Cas1 is the CRISPR-associated protein that helps insert new spacers into CRISPR arrays. The target here is a Bacteroidales Cas1 sequence, possibly a single domain. Its site consists mainly of beta strands and their adjoining loops.

Target: MLKRALFFSTPFCLSLRDNQLVIATKEAPNLRKSVPIEDIGVVVLEHQQTTVTLPLLNALSDRNVAVAFATATGCPTPC

Starting design, a 67-residue minibinder: DSSYKEAREDLKAVRKEAKKIAKKLGEYKEWDGDMYEYELSDKAMKKIKKQLKKIAKKYPNVFLMLN

Predicted starting complex, target first:
Amino acid sequence: MLKRALFFSTPFCLSLRDNQLVIATKEAPNLRKSVPIEDIGVVVLEHQQTTVTLPLLNALSDRNVAVAFATATGCPTPC
Amino acid sequence: DSSYKEAREDLKAVRKEAKKIAKKLGEYKEWDGDMYEYELSDKAMKKIKKQLKKIAKKYPNVFLMLN
């Protein structure tokens, strides 16, 4: 069975809707893509300006999705 | 901060490894260099997660949520 590995190299706004990871940018918030959480194995946030919501993190954790990120200050930035 | 820059480069190295694995095993997608998506087997996914664990131990400013 194949699962998706997602790497976000520029700023995105990531959220949860209908058990899907919703992918949007600040510049074009109405242009959205979605990925079912069940299809995801790992998410890597390469840019410190990317934001995520707590419901999304909880859904990813419930499905054993690994989430990795680096910060300049050692604190994640909330959405 | 050089520690953040090194951590970011190591996260990029994980992406390069994922790309290598995906090219050998099937399918990958890239969207204009902003987002990368690779379809990986359970074995390849475990390898990527193991690499992420090593990076998170090496850099105090890298956080890994792994259940």

All structures and binding outcomes here are computed predictions, not measurements. Each candidate is compared with the template, the best design so far. Residues belong to the binder unless marked as the target's.

Is the effect of Y38E/L40M/N61L/V62K on affinity positive, negative, or null?

Prediction: Strongly negative. In the second strand, E38 loses the aromatic contact with target F7, though M40 keeps its backbone pairing. Around the third strand, L61 loses the hydrogen bonds to target T71, K62 leaves target A70, and F63 unpairs from target F69. Charges replacing nonpolar contacts may be responsible.

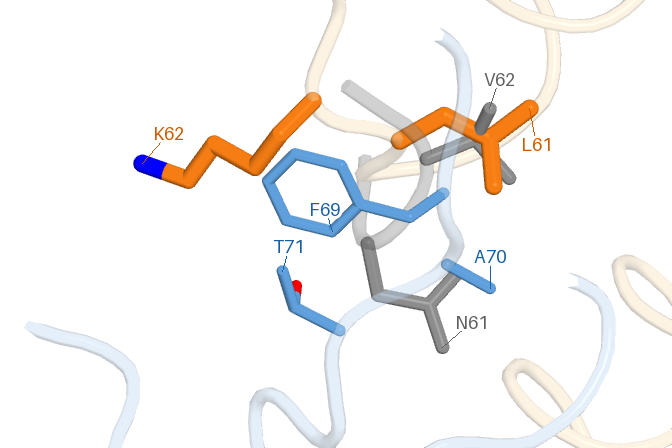
N61L/V62K near target F69, A70 and T71, with the old binder overlaid on the new pose, old side chains gray, new ones orange and target residues blue. Dashes in these pictures mark polar contacts in a single prediction; the discussion ignores those that don't recur across predictions.

Should R15S/E39Q/S41M/V62F go into the affinity-maturation round?

Prediction: No; it seems to undermine binding. In the first helix, R15 lies against target F7 and forms a salt bridge with target E46. Serine keeps a hydrogen bond to that glutamate but offers neither charge nor reach. New contacts from M41 to target L2 and F62 to target A68 and F69 apparently don't compensate.

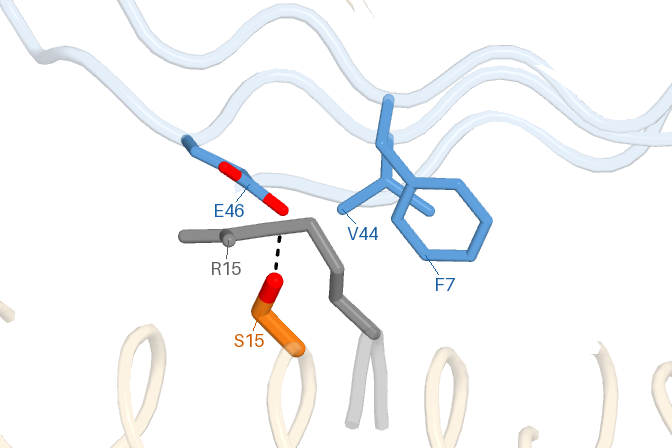
R15S near target F7, V44 and E46, with the old binder overlaid on the new pose.

Consider A7V/R15K/M35E/M65A. Does it raise, lower, or preserve binding?

Prediction: Lowers it sharply. V7 gains contacts around target A70, but K15 lacks the salt bridge and A65 loses methionine's side-chain packing. E35 puts a carboxylate beside target F8 and F12 and no longer reaches target I23. Any of these losses could contribute.

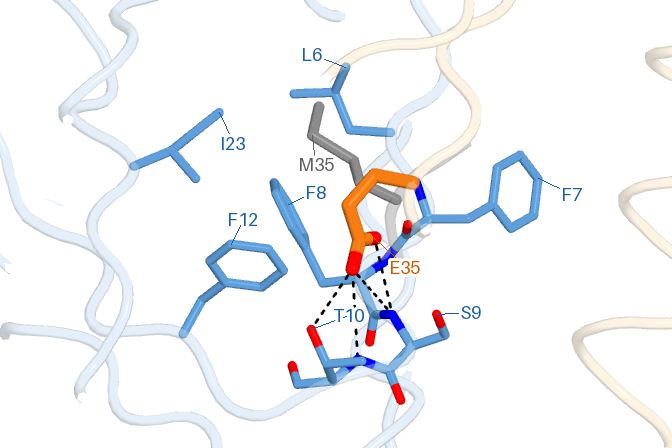
M35E beside target F8, F12 and I23.

Is the effect of D34G/K49L/N61A/F63K on affinity positive, negative, or null?

Prediction: Positive, so this candidate becomes the template. In the second helix, lysine's contact with target A66 gives way to leucine against target V42, a plausible hydrophobic gain. G34, A61 and K63 keep their backbone pairing with target S9, T71 and F69 despite shedding other contacts. No mutation can be credited individually.

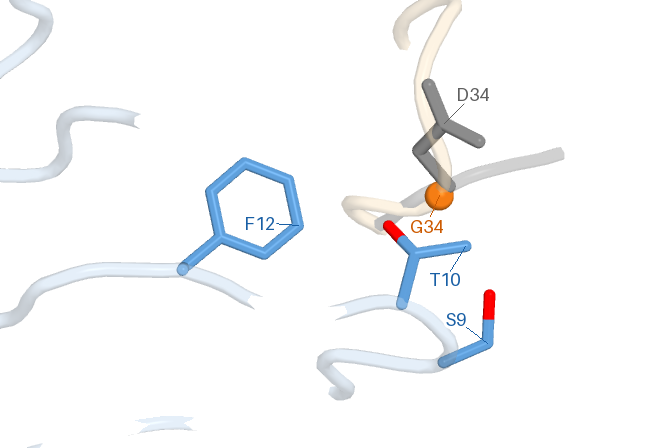
D34G beside target S9, T10 and F12.

Should E37I go into the affinity-maturation round?

Prediction: Optional; binding seems unaffected, and the template stays. This second-strand position loses its salt bridge to target R4, while isoleucine still touches target R4 and L6. The charge pair appears dispensable when packing remains.

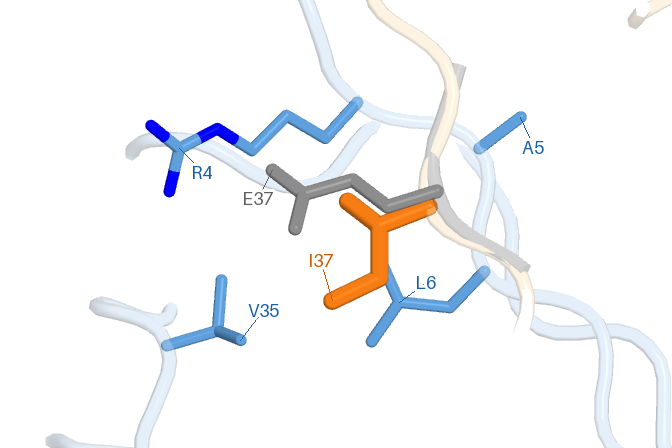
E37I beside target R4 and L6.

Consider R15G/E37D/E39G/M65W. Does it raise, lower, or preserve binding?

Prediction: Lowers it. D37 retains the bridge to target R4, and W65 reaches target L57 and F69. However, G39 releases target L2, and G15 loses the bridge to target E46 and most contact with target F7. Glycine may also destabilize the helix.

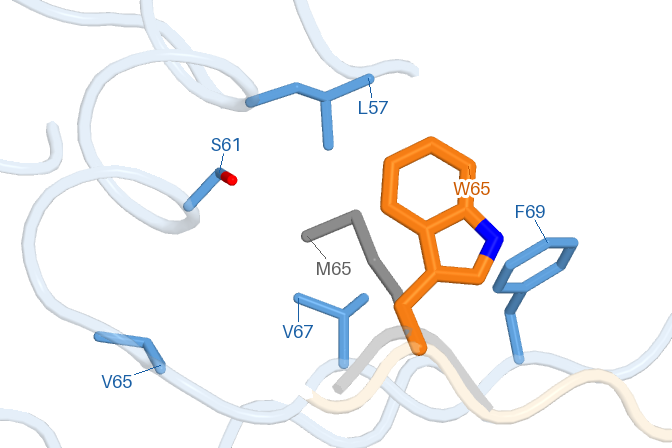
M65W near target L57, V67 and F69.

Is the effect of V14N/R15N/W31D/L64T on affinity positive, negative, or null?

Prediction: Negative. N14 only grazes target F7, which valine covered, and N15 reduces the salt bridge with target E46 to a hydrogen bond. D31 loses tryptophan's contact with target K33, while T64 still meets target A68. Thinner nonpolar coverage is a plausible cause.

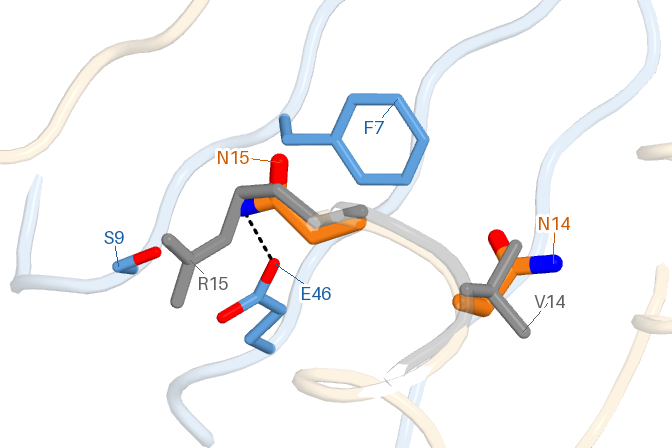
V14N/R15N near target F7, S9 and E46.

Should Y36F/E37Q/E39D/S41A go into the affinity-maturation round?

Prediction: Optional; binding seems unchanged, so the template stands. F36 preserves both pairing and packing with target F7, suggesting that the tyrosine hydroxyl adds little. Q37 gives up the bridge to target R4, and D39 takes it over.

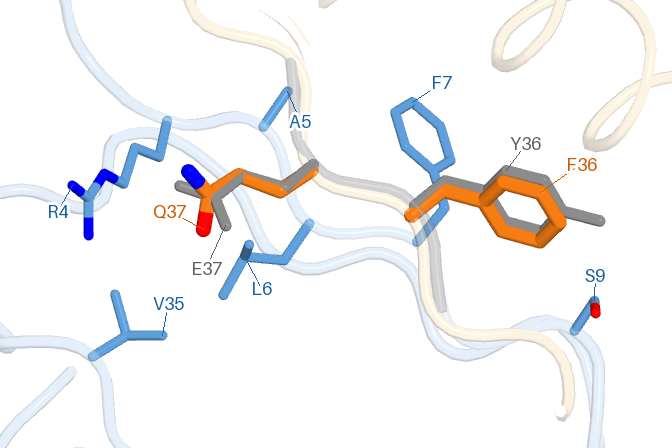
Y36F/E37Q near target R4, L6 and F7.

Consider M35R. Does it raise, lower, or preserve binding?

Prediction: Preserves it, and the template is kept. Methionine touches target F8 and I23, whereas arginine touches target F12, I23 and K33. Its long aliphatic stem may substitute for methionine in a way the earlier, shorter glutamate perhaps cannot.

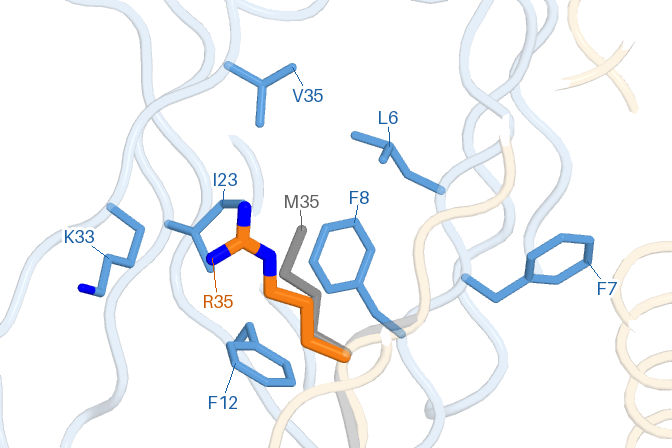
M35R among target F8, F12, I23 and K33.

Is the effect of Y4Q/R15K/A61P/K63A on affinity positive, negative, or null?

Prediction: Strongly negative. In the first helix, Y4 hydrogen-bonds to the backbone of target Q48 and covers target A70, T71 and A72. Glutamine loses nearly all of this, and R8 loses its backbone partners, target S9 and E46. P61 has no amide hydrogen for strand pairing. K15 keeps the salt bridge here, so the damage probably lies elsewhere.

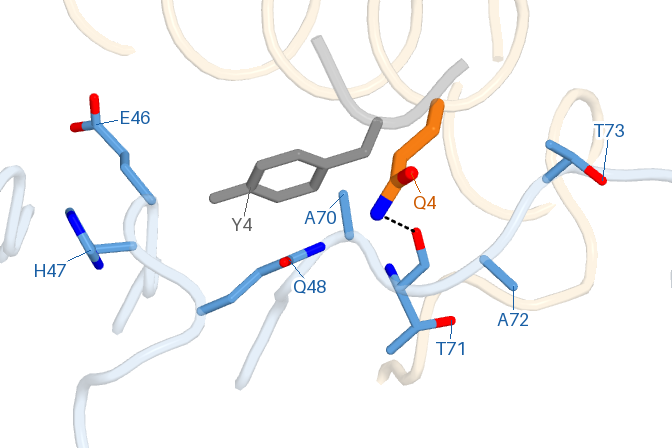
Y4Q near target Q48, A70, T71 and A72.

Should Y4L/R8M/A18V/E27Q go into the affinity-maturation round?

Prediction: No; binding seems to weaken. L4 still touches target A70 and A72 but cannot hydrogen-bond to target Q48. M8 likewise lacks arginine's bonds to the backbone of target S9 and E46. V18 stays against target F7. These target loops seem to want polar partners as well as bulk.

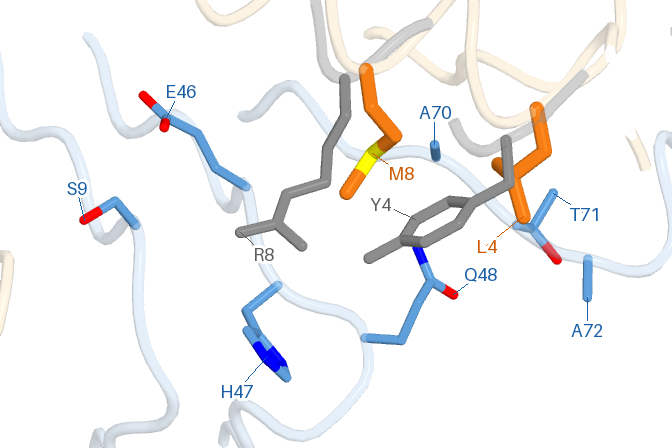
Y4L/R8M near target S9, E46, Q48 and A70.

Consider Y4W. Does it raise, lower, or preserve binding?

Prediction: Lowers it. Tryptophan contacts target Q48 and A70 but loses the hydrogen bond, along with target T71 and A72. This lone mutation suggests that tyrosine's shape and hydroxyl matter beyond simply being aromatic.

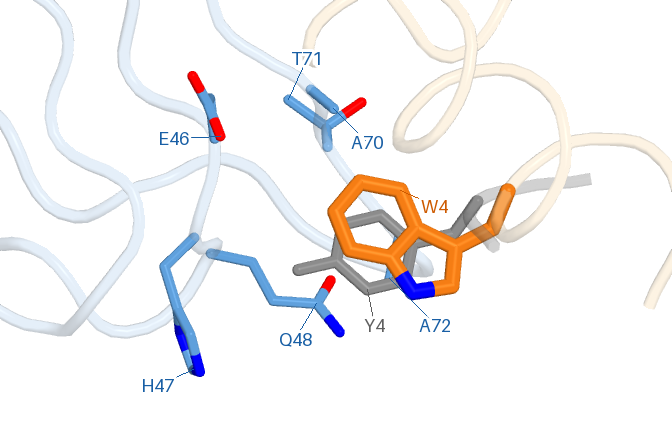
Y4W near target Q48, A70, T71 and A72.

Is the effect of L64F on affinity positive, negative, or null?

Prediction: Positive, making this the new template. The third-strand side chain shifts its contact from target A68 to target A66. Nearby, M65 moves from target V67 to target F69, and L66 gains target N64. The larger ring may seat this strand better against a surface of small alanines.

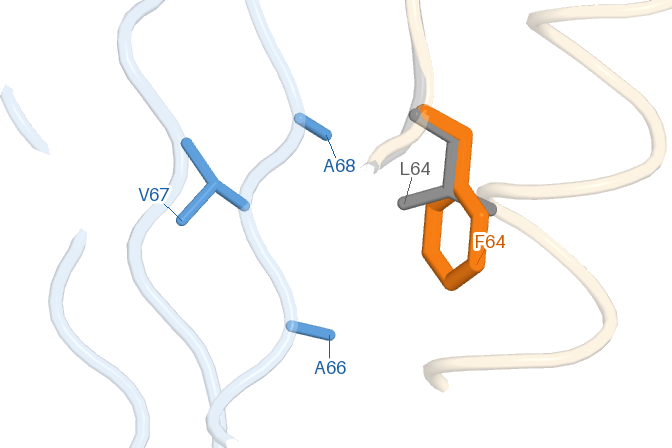
L64F beside target A66, V67 and A68.

Should Y4R/E27D/L52I/L66Y go into the affinity-maturation round?

Prediction: No; it seems to cost affinity. Arginine at position 4 trades all of tyrosine's contacts for a hydrogen bond to target T73. In the second helix, beta-branched I52 only skims target V44 and A68, where leucine sat closely. Y66 keeps the old contacts, so positions 4 and 52 are the likelier causes.

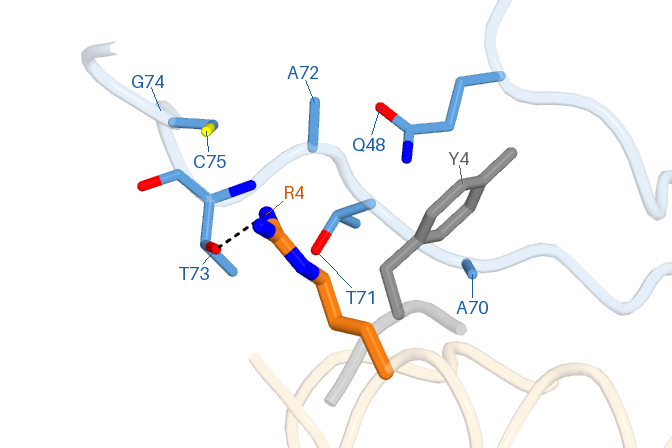
Y4R near target Q48, A70 and T73.

Consider K54R. Does it raise, lower, or preserve binding?

Prediction: Preserves it, leaving the template as it is. Neither side chain at this second-helix position makes lasting contact with the target, and the charge is conserved.

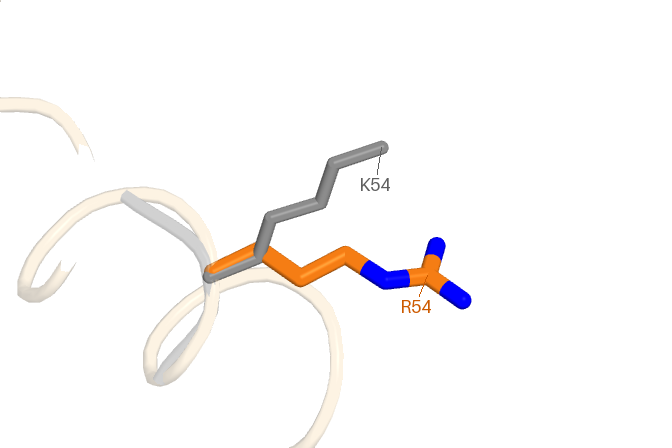
K54R, with no target residue close enough to draw.

Is the effect of L40G on affinity positive, negative, or null?

Prediction: Strongly negative. Glycine keeps the second strand's backbone pairing with target K3 but loses leucine's contact with target A5, and M45 slips off target V42. Removing the side chain probably leaves a cavity and loosens the strand.

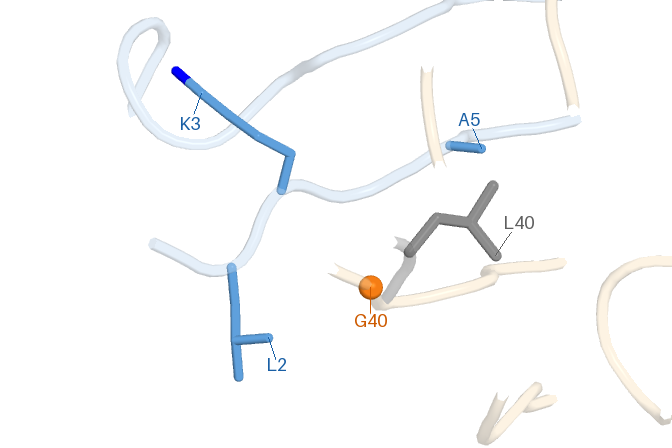
L40G beside target L2, K3 and A5.

Should E37H/L40Q/M45K/F64L go into the affinity-maturation round?

Prediction: No; it seems to undermine binding severely. H37 hydrogen-bonds to target R4 and Q40 to the backbone of target A5. Yet K45 loses target K3 and A5, L49 leaves target V42, and F64L undoes an earlier gain. Polar groups at 40 and 45 probably suit this hydrophobic patch poorly, despite the new bonds.

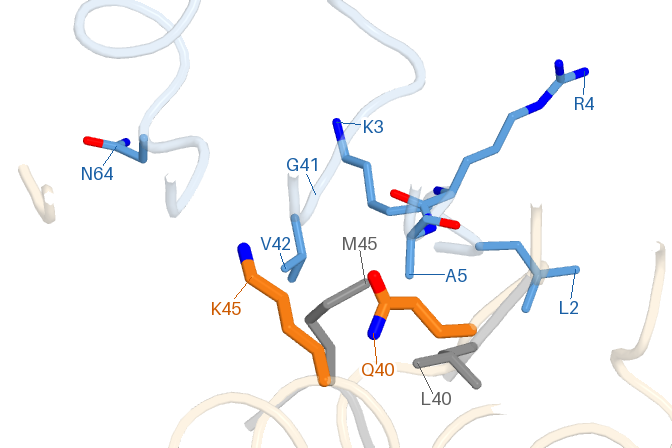
L40Q/M45K near target K3, A5, G41 and V42.

The best design overall carries D34G/K49L/N61A/F63K plus L64F. It is predicted to bind far better than the starting design, with a confidently modelled interface.

Final design: DSSYKEAREDLKAVRKEAKKIAKKLGEYKEWDGGMYEYELSDKAMKKILKQLKKIAKKYPAVKFMLN

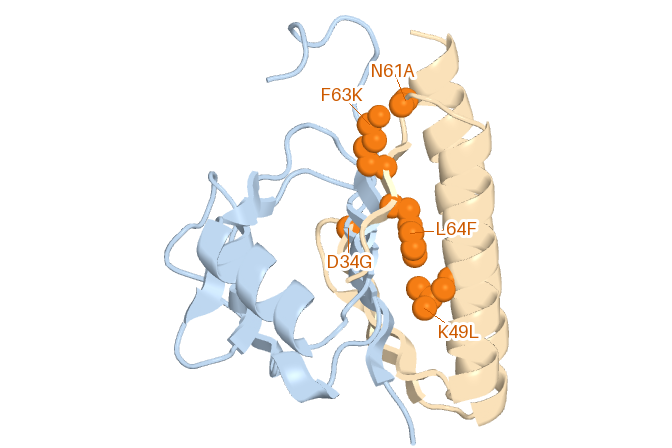
The final complex, with the target pale blue, the binder pale orange and side chains that differ from the start as orange spheres.

The predictions favor a binder that pairs with two target strand edges: binder positions 34 to 40 along target S9 to K3, and 61 to 65 along target T71 to V67. Between them, they favor hydrophobic side chains, most clearly L40 against target A5 and F64 against target A66. M45, L49 and L52 over the patch around target V42 and V44 also belong to this pattern, though they change only in combinations.

In the first helix, the predictions favor tyrosine at 4, combining a ring with a hydrogen bond to target Q48. With less direct evidence, they also favor R8 for the target's loop backbone, R15 for target E46, and nonpolar cover for target F7 from V14, Y36 and Y38. Positions 35, 37 and 54 tolerate the single mutations tried. The changes to avoid are replacing Y4, stripping the side chain from 40 and, probably, putting polar groups into the hydrophobic patch or proline where the backbone must pair.